Client: A cysteine lies among tryptophans and histidines at the site on my target, the Activator of Hsp90 ATPase homologue 1/2-like C-terminal domain-containing protein from Actinomycetes. I have an 86-residue minibinder for it.

Target: MSDARDTIEWGTSRTEGDTHTLHWVLRLRHPVAEVWAAVATPEGLPGWLAAADVLEPRLGGAVTLRWLNHEDPAAAAHSGRVTAWDPDVVAEYTIDLHGRCRFHLEPAGTGRSTLRFTNELVGDDSFRRDCLAGWHNHFEFLVDALDGRPKDWSTWSQDRWSELRRQYD

Starting binder: MARGMSIKQFKALVDFAGGLTAEEYRVFVRVLEEAERDGDDDVDEIMRRIRRELPDATENSLEFLERSARRVVAYRRADDDDDDDE

Predicted complex (target, then binder):
Amino acid sequence: MSDARDTIEWGTSRTEGDTHTLHWVLRLRHPVAEVWAAVATPEGLPGWLAAADVLEPRLGGAVTLRWLNHEDPAAAAHSGRVTAWDPDVVAEYTIDLHGRCRFHLEPAGTGRSTLRFTNELVGDDSFRRDCLAGWHNHFEFLVDALDGRPKDWSTWSQDRWSELRRQYD
Amino acid sequence: MARGMSIKQFKALVDFAGGLTAEEYRVFVRVLEEAERDGDDDVDEIMRRIRRELPDATENSLEFLERSARRVVAYRRADDDDDDDE
């Protein structure tokens, strides 16, 4: 049976020096308000990405995301700032080592949205590839979460990330 | 040009992409931090220490850990060129 993996278009990247810009276009069968709730609220983010221990919903607000995709619950909070905020249109979080993560939403007809995602980060080429696979895997969880199946993190495993990593160049 | 990755970047990667047990994560980070303190950049010896402390780790995890160790050591060697301003 097809799952979210079959609906995610491959991400792309562009590199200038040590800076990588990763990009996806997700064509979602959900209205903008639902996608906004998933990417820009503490209630929505944990179903596919991270717990938002802090999210001040405004330009310059504090953000602390705690990743949920590993066994050590004591680790994993990373902090930064909201660097763009226009409700239902743009949410952007800039977090030290994860870089600039921008979610841009557009309506795409009845009950549909286009999500354009950009991640600008610094690292070696292996880190670029690691993060391409990582975002792709999380976007698979996003599609499931929007369909009413938020990720059960107790079932998470490295296998899908490793498979995706082998498929990105 | 960036070479490898720092231990901080490794922590961010594991937290974002994950896949390590809590024990694997703690052992890897500790061994690599001890190696840095001691100036030890012998990846084969670092990995022998890790394998000794993680007898139950899968080969997939050990392969990821070895790749990561090489990148951390590579980062340190590049960074050492900037430390002689004393």
């Amino acid at each position: 049976m097809s799952d979210a993996r079959d609906t995610i278009e491959w991400g792309t990247s562009r590199t200038e020096g040590d800076t990588h810009t990763l990009h996806w276009v997700l064509r979602l069968r959900h209205p903008v308000a639902e996608v906004w709730a998933a990417v820009a609220t503490p209630e929505g983010l944990p179903g596919w990405l991270a717990a938002a221990d802090v999210l001040e919903p405004r330009l310059g607000g504090a953000v602390t995301l705690r990743w949920l995709n590993h066994e050590d619950p004591a680790a994993a909070a990373h902090s930064g700032r909201v660097t763009a905020w226009d409700p239902d249109v743009v949410a952007e979080y800039t977090i030290d080592l994860h870089g600039r993560c921008r979610f841009h939403l557009e309506p795409a007809g009845t009950g549909r949205s286009t999500l354009r995602f950009t991640n600008e980060l610094v690292g070696d080429d292996s880190f670029r590839r690691d993060c391409l696979a990582g975002w792709h895997n999380h976007f698979e969880f996003l599609v499931d979460a929007l369909d009413g199946r938020p990720k059960d993190w107790s079932t998470w495993s490295q296998d899908r990330w490793s498979e995706l990593r082998r498929q990105y160049d | 040009m960036a070479r490898g990755m720092s231990i901080k970047q490794f922590k961010a990667l594991v937290d974002f992409a994950g896949g390590l047990t809590a024990e694997e994560y703690r052992v890897f980070v500790r061994v690599l931090e001890e190696a840095e303190r001691d100036g030890d950049d012998d990846v084969d010896e670092i990995m022998r220490r890790i394998r000794r402390e993680l007898p139950d780790a899968t080969e997939n995890s050990l392969e990821f850990l070895e790749r990561s160790a090489r990148r951390v050591v590579a980062y340190r060697r590049a960074d050492d060129d900037d430390d002689d301003d004393e």

Consultant: All the structures and binding outcomes here come from a model's predictions, and none from an assay. Each mutant is compared with its parent, the best design up to that point.

Client: What does Ala22→Pro do?

Consultant: The calculation strongly disfavors it. In binder helix 2, alanine only grazes target Glu71, whereas proline rests against it. That contact doesn't explain the loss, though proline's rigid ring may distort the backbone.

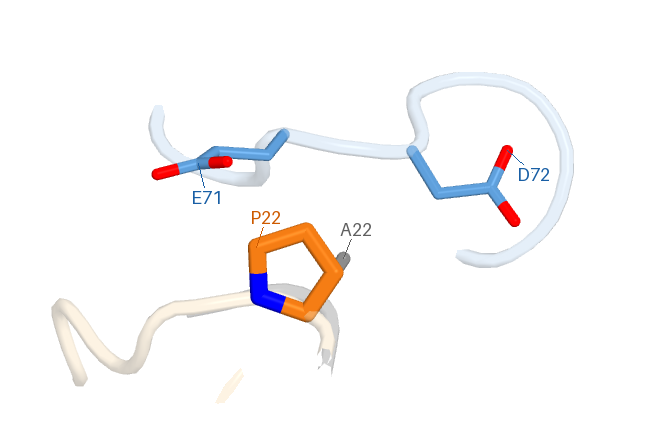
Ala22→Pro near target Glu71 and Asp72, with the old side chain gray, the new one orange and target residues blue. Only one of the repeated predictions is pictured each time, with dashes for its possible hydrogen bonds; only those that persist from model to model count as bonds in the text.

Client: And Phe16→Tyr?

Consultant: The modelled interaction is about unchanged. From binder helix 1, phenylalanine nestles among target Trp67, His98, Gly134, Trp135 and His138. Tyrosine gives up target Trp67 and His138 but reaches Cys131 and hydrogen-bonds to His98, apparently an even trade. The parent stays.

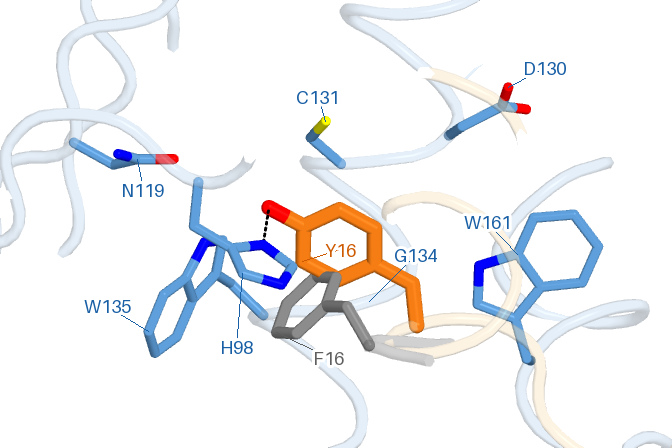
Phe16→Tyr among target His98, Cys131, Gly134 and Trp135.

Client: How about Lys11→Phe?

Consultant: It is expected to hurt badly. This helix 1 lysine has no lasting target contact, and the mutant cannot be placed reliably, so contacts offer no explanation.

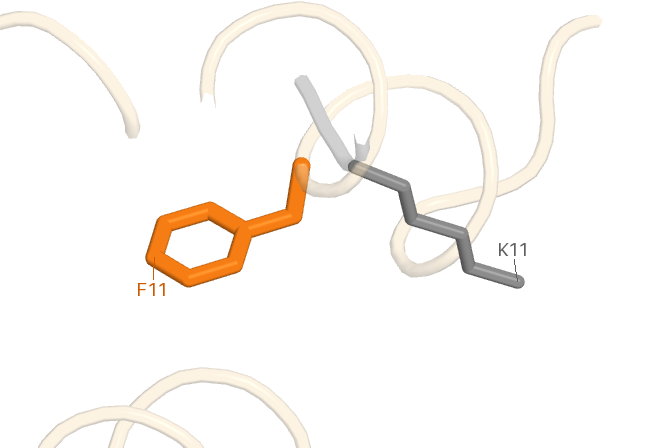
Lys11→Phe, with no target residue close enough to draw.

Client: Leu13→Lys + Tyr25→Phe?

Consultant: That pair underperforms severely in silico, and its placement is uncertain. In the parent, Leu13 of helix 1 lies against target Phe127 and Asp130, while Tyr25 of helix 2 makes no stable contact. A charge may suit the leucine's spot poorly, but either mutation could be responsible.

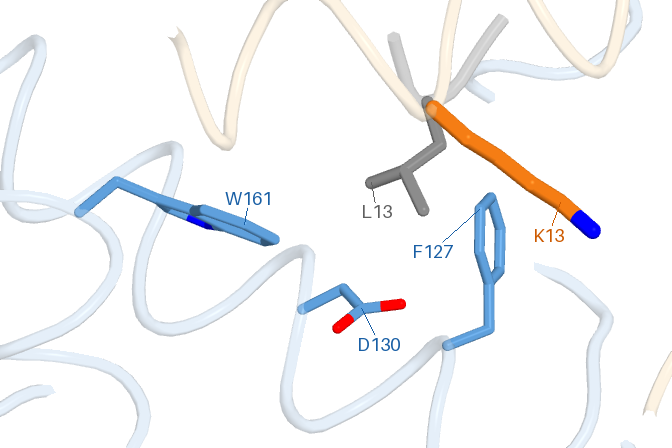
Leu13→Lys, overlaid on the parent's pose, near target Phe127, Asp130 and Trp161.

Client: What happens with Leu20→Phe?

Consultant: The modelled interaction gets much weaker. This loop leucine has no regular contact with the target, and phenylalanine merely brushes its Glu71 and Gln158. The contacts leave so large a loss unexplained.

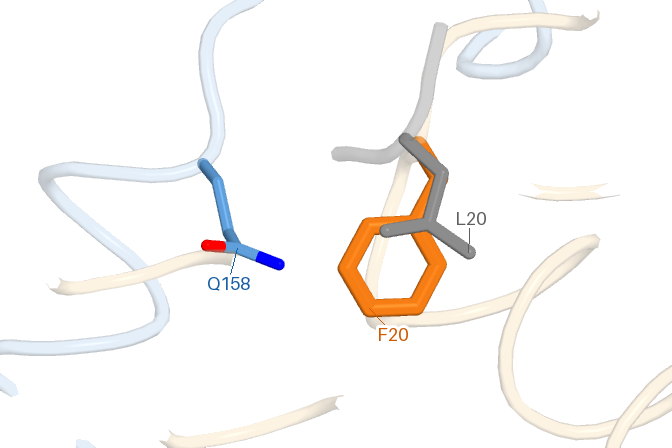
Leu20→Phe beside target Gln158.

Client: What about Phe16→Trp?

Consultant: It is expected to be a weaker binder. Tryptophan keeps target Trp67, His98 and Trp135 and adds Cys131, but loses Gly134 and His138. Since tyrosine is tolerated, the pocket probably fits a single ring better than a double one.

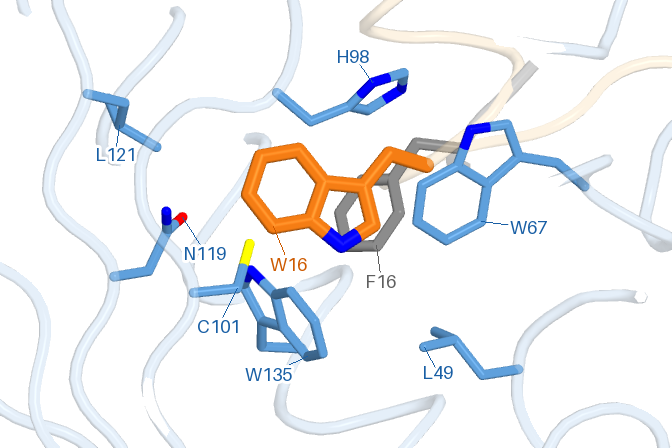
Phe16→Trp among target Trp67, His98 and Trp135.

Client: And Arg67→Lys?

Consultant: The mutant is heavily disfavored by the calculation. This helix 4 arginine lies against target Arg165 despite their like charges, while lysine holds no contact. Arginines can stack their flat guanidinium groups, which may be what lysine cannot replace.

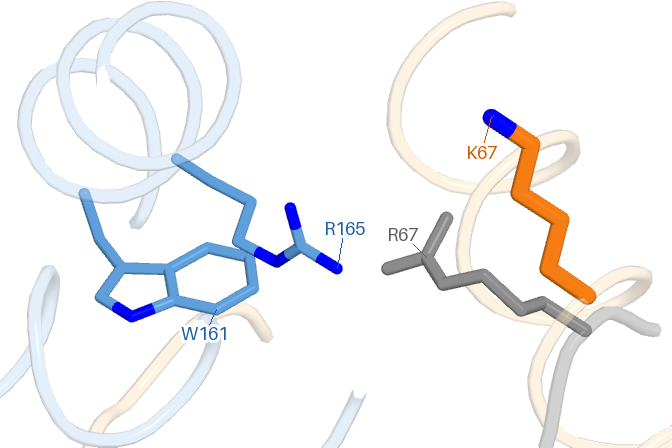
Arg67→Lys near target Trp161 and Arg165.

Client: How does Lys8→Glu + Tyr25→Glu fare?

Consultant: It outperforms the parent in silico and takes its place. In helix 1, Glu8 only skims target Leu97, which the lysine leaned on, while Glu25 gains a hydrogen bond to target His70. Binder Arg67 also forms a salt bridge with target Asp130. Neither mutation can be credited alone.

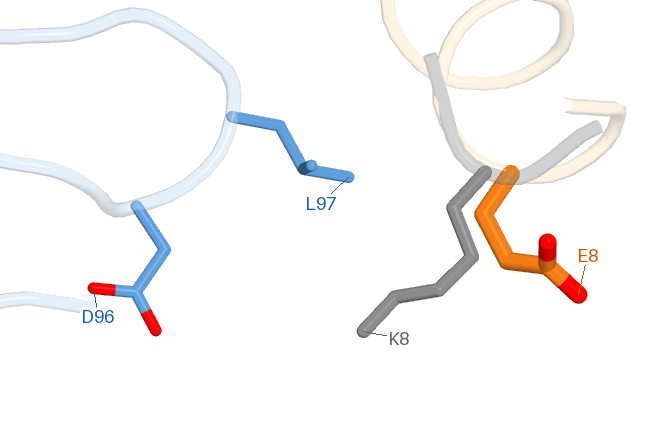
Lys8→Glu beside target Asp96 and Leu97.

Client: What does Leu13→Glu do?

Consultant: It is expected to hurt a great deal. Glutamate still touches target Phe127 and Asp130, but brings a negative charge up to that aspartate. Repulsion and the loss of a hydrophobic side chain probably both count.

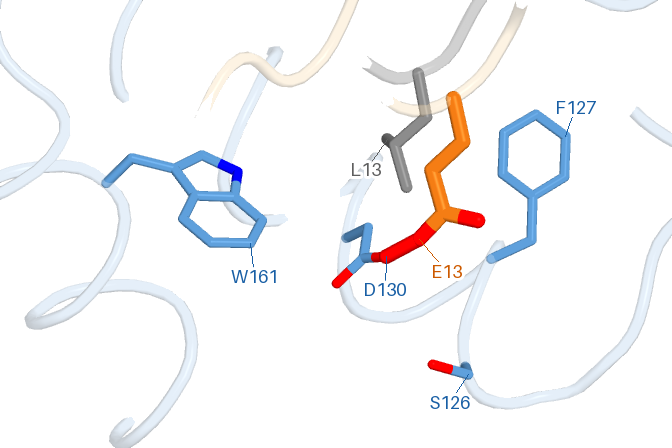
Leu13→Glu near target Phe127 and Asp130.

Client: Gln9→Glu + Phe16→Leu?

Consultant: Together they make the modelled interaction far weaker. Position 9, in helix 1, hardly reaches target Leu97 with either side chain. Leu16 keeps its packing with target Cys131 and Trp135 but loses that with Trp67, His98, Gly134 and His138. I suspect the underfilled pocket, though this pair cannot establish it.

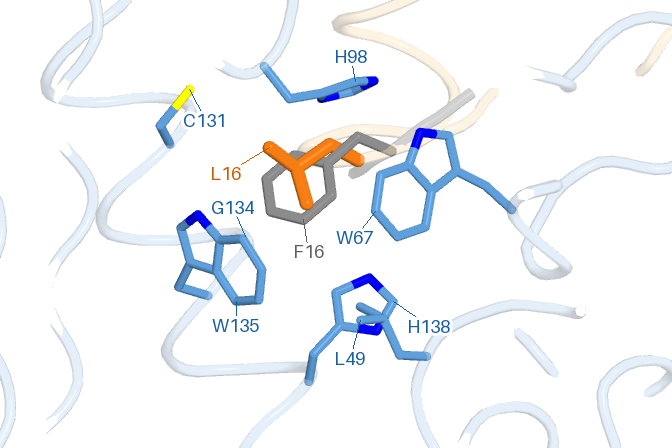
Phe16→Leu among target Trp67, His98, Cys131, Trp135 and His138.

Client: What about Gly18→Ala?

Consultant: The calculation favors it, so it becomes the parent. This helix 1 position keeps its backbone hydrogen bond to target Gln158, and the new methyl group meets target Trp161. That small hydrophobic contact may help, as may alanine's greater preference for helices.

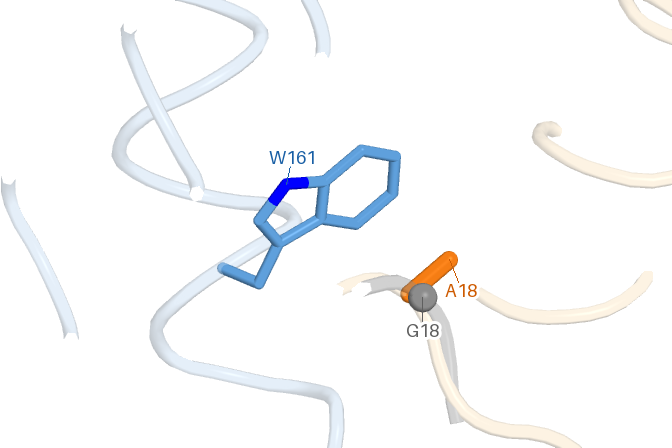
Gly18→Ala beside target Trp161.

Client: And Phe16→Leu alone?

Consultant: It is expected to be a much weaker binder. Leucine touches target Cys131, Gly134 and Trp135 but loses Trp67, His98 and His138. This mutation is thus enough for a large loss, suggesting that the pocket needs a flat aromatic ring.

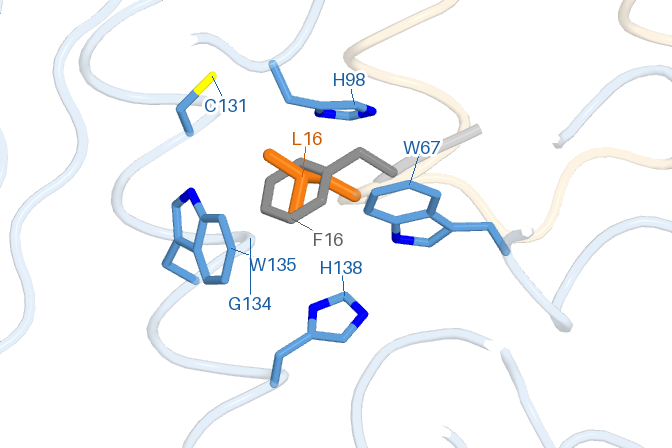
Phe16→Leu with target Trp67, His98, Cys131, Gly134, Trp135 and His138.

Client: How about Arg71→Ser?

Consultant: The modelled interaction gets stronger, and this is the new parent. The helix 4 arginine forms salt bridges with target Asp124 and Asp130 and a hydrogen bond to Ser126, while serine just hydrogen-bonds to Asp124. Binder Arg67, however, regains the bridge to target Asp130 that it lacks in the previous parent. Perhaps the two arginines compete for that partner.

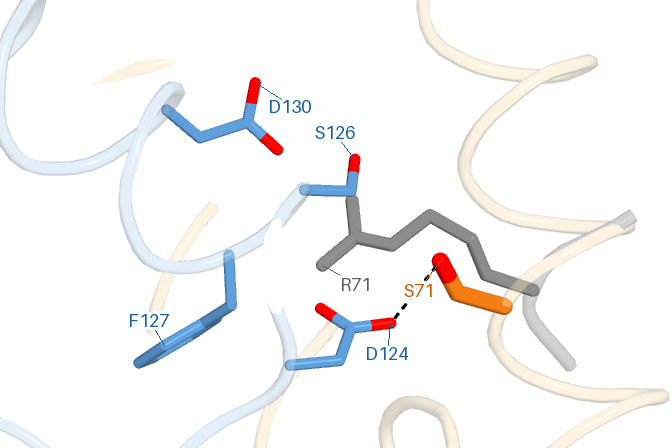
Arg71→Ser near target Asp124, Ser126 and Asp130.

Client: Gln9→Ile + Gly19→Tyr?

Consultant: The combination underperforms by a wide margin in silico. Isoleucine keeps the glutamine's contact with target Phe127 but cannot make its hydrogen bond to the backbone of target Val122. Tyrosine settles against target Trp156, which the loop glycine only grazes. The lost bond or a stiffer loop could be to blame.

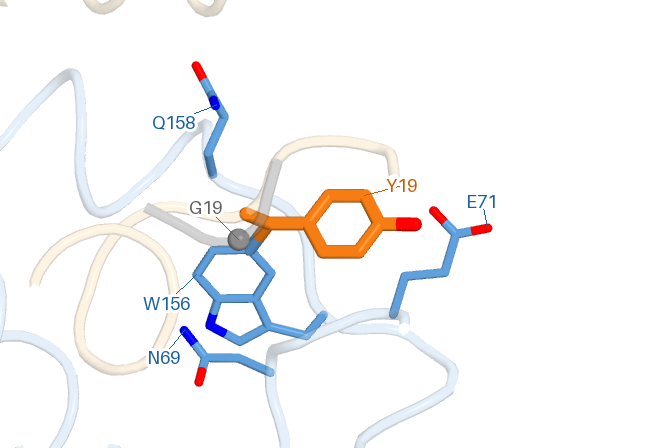
Gly19→Tyr near target Asn69, Glu71, Trp156 and Gln158.

Client: What does Ala18→Gly + Glu25→Tyr do?

Consultant: It performs about like the parent in silico, and the parent stays. These reversions remove the contacts with target Trp161 and His70 respectively, while binder Lys11 and Gly19 gain hydrogen bonds to target Ala75 and Gln158. Neither lost contact seems essential here.

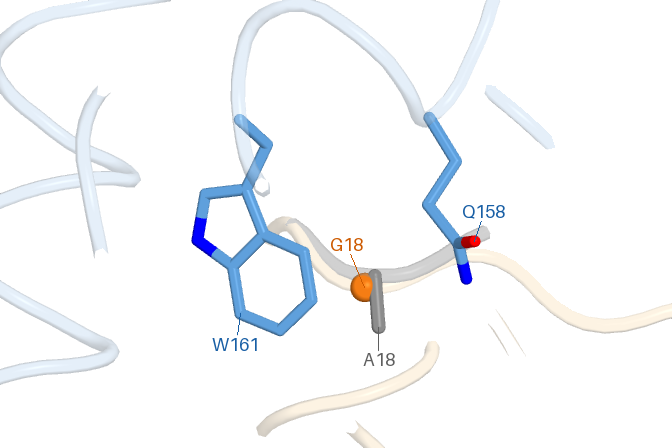
Ala18→Gly near target Gln158 and Trp161.

Client: And Met1→Pro + Asp15→Gly?

Consultant: The calculation has no real preference, so neither is kept. At the binder's N-terminus, proline drops a backbone hydrogen bond to target Asp18. In helix 1, glycine gives up hydrogen bonds to target His70 and His78 and most nearby packing. New contacts from binder Thr58 and Asn60 to target Gln158 may compensate.

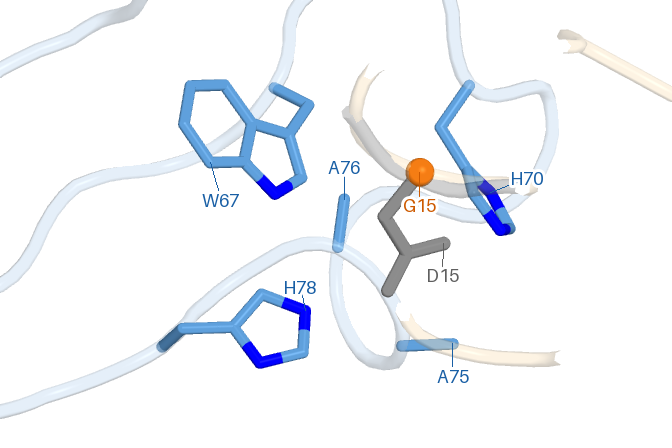
Asp15→Gly near target Trp67, His70, Ala76 and His78.

Client: Ala18→Gly by itself?

Consultant: It is expected to make little difference, and alanine stays. The backbone bond to target Gln158 survives while the Trp161 contact goes. Alanine's earlier advantage is not repeated with Ser71 present, so it may depend on context.

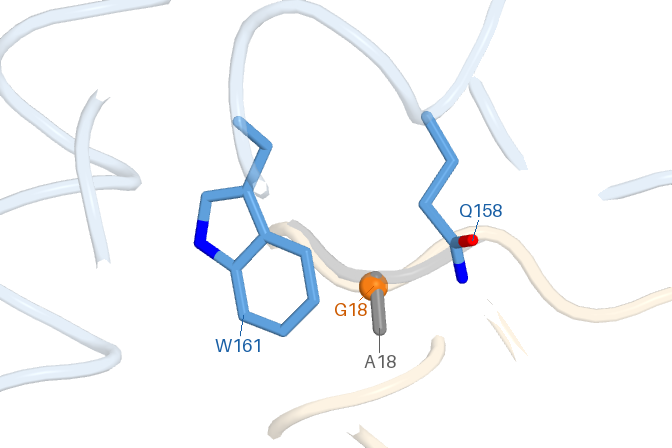
Ala18→Gly beside target Gln158 and Trp161.

Client: What about Leu13→Ile?

Consultant: The modelled interaction holds roughly level, and leucine is retained. Isoleucine lies against the same target Phe127 and Asp130, suggesting that hydrophobic character matters more here than exact branching.

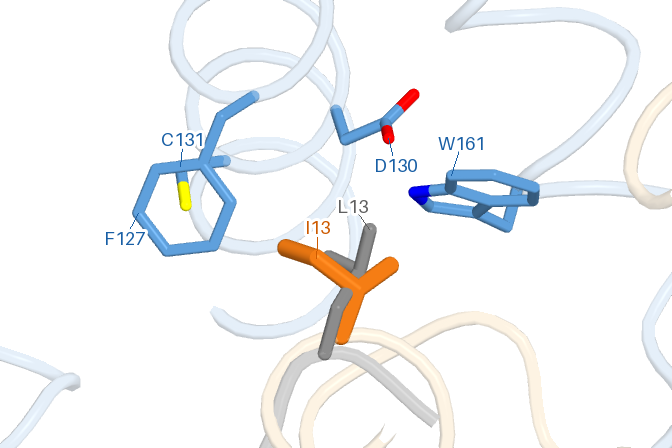
Leu13→Ile near target Phe127, Asp130, Cys131 and Trp161.

Client: Which design comes out best overall?

Consultant: The one carrying Lys8→Glu + Gly18→Ala + Tyr25→Glu + Arg71→Ser. It is expected to be a much stronger binder than the start, and its interface is predicted with confidence.

Final binder: MARGMSIEQFKALVDFAAGLTAEEERVFVRVLEEAERDGDDDVDEIMRRIRRELPDATENSLEFLERSARSVVAYRRADDDDDDDE

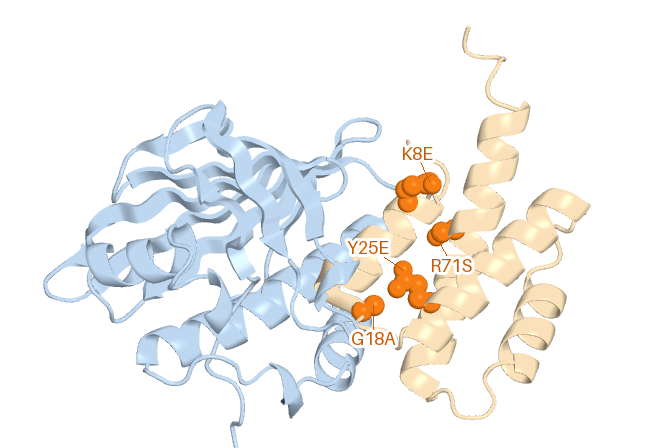
The final complex, with the target pale blue, the binder pale orange and side chains that differ from the start as orange spheres.

Client: So what does this target want from a binder?

Consultant: The predictions favor a single aromatic ring, phenylalanine or tyrosine, at binder position 16, in the pocket around target His98 and Trp135. They favor leucine or isoleucine at 13 against target Phe127, and arginine at 67 beside target Arg165 and Asp130. At 71, a small polar serine facing target Asp124 is preferred to arginine.

Binder Ala17, Ala18 and Phe64 cover target Trp161, and Asn60, Ser61 and Glu63 add polar contacts around target Gln158, Asp159 and Arg166, though of these only position 18 is varied. Alanine there helps in one setting and is neutral in another. The glutamates at 8 and 25 are favored as a pair, yet the hydrogen bonds from binder positions 15 and 25 to target histidines appear dispensable.

The calculation argues against leucine or tryptophan at binder position 16, a charge at 13 (most clearly a negative one), lysine at 67 and proline at 22. It also disfavors phenylalanine at 11 or 20, even though the original side chains make no lasting contact with the target.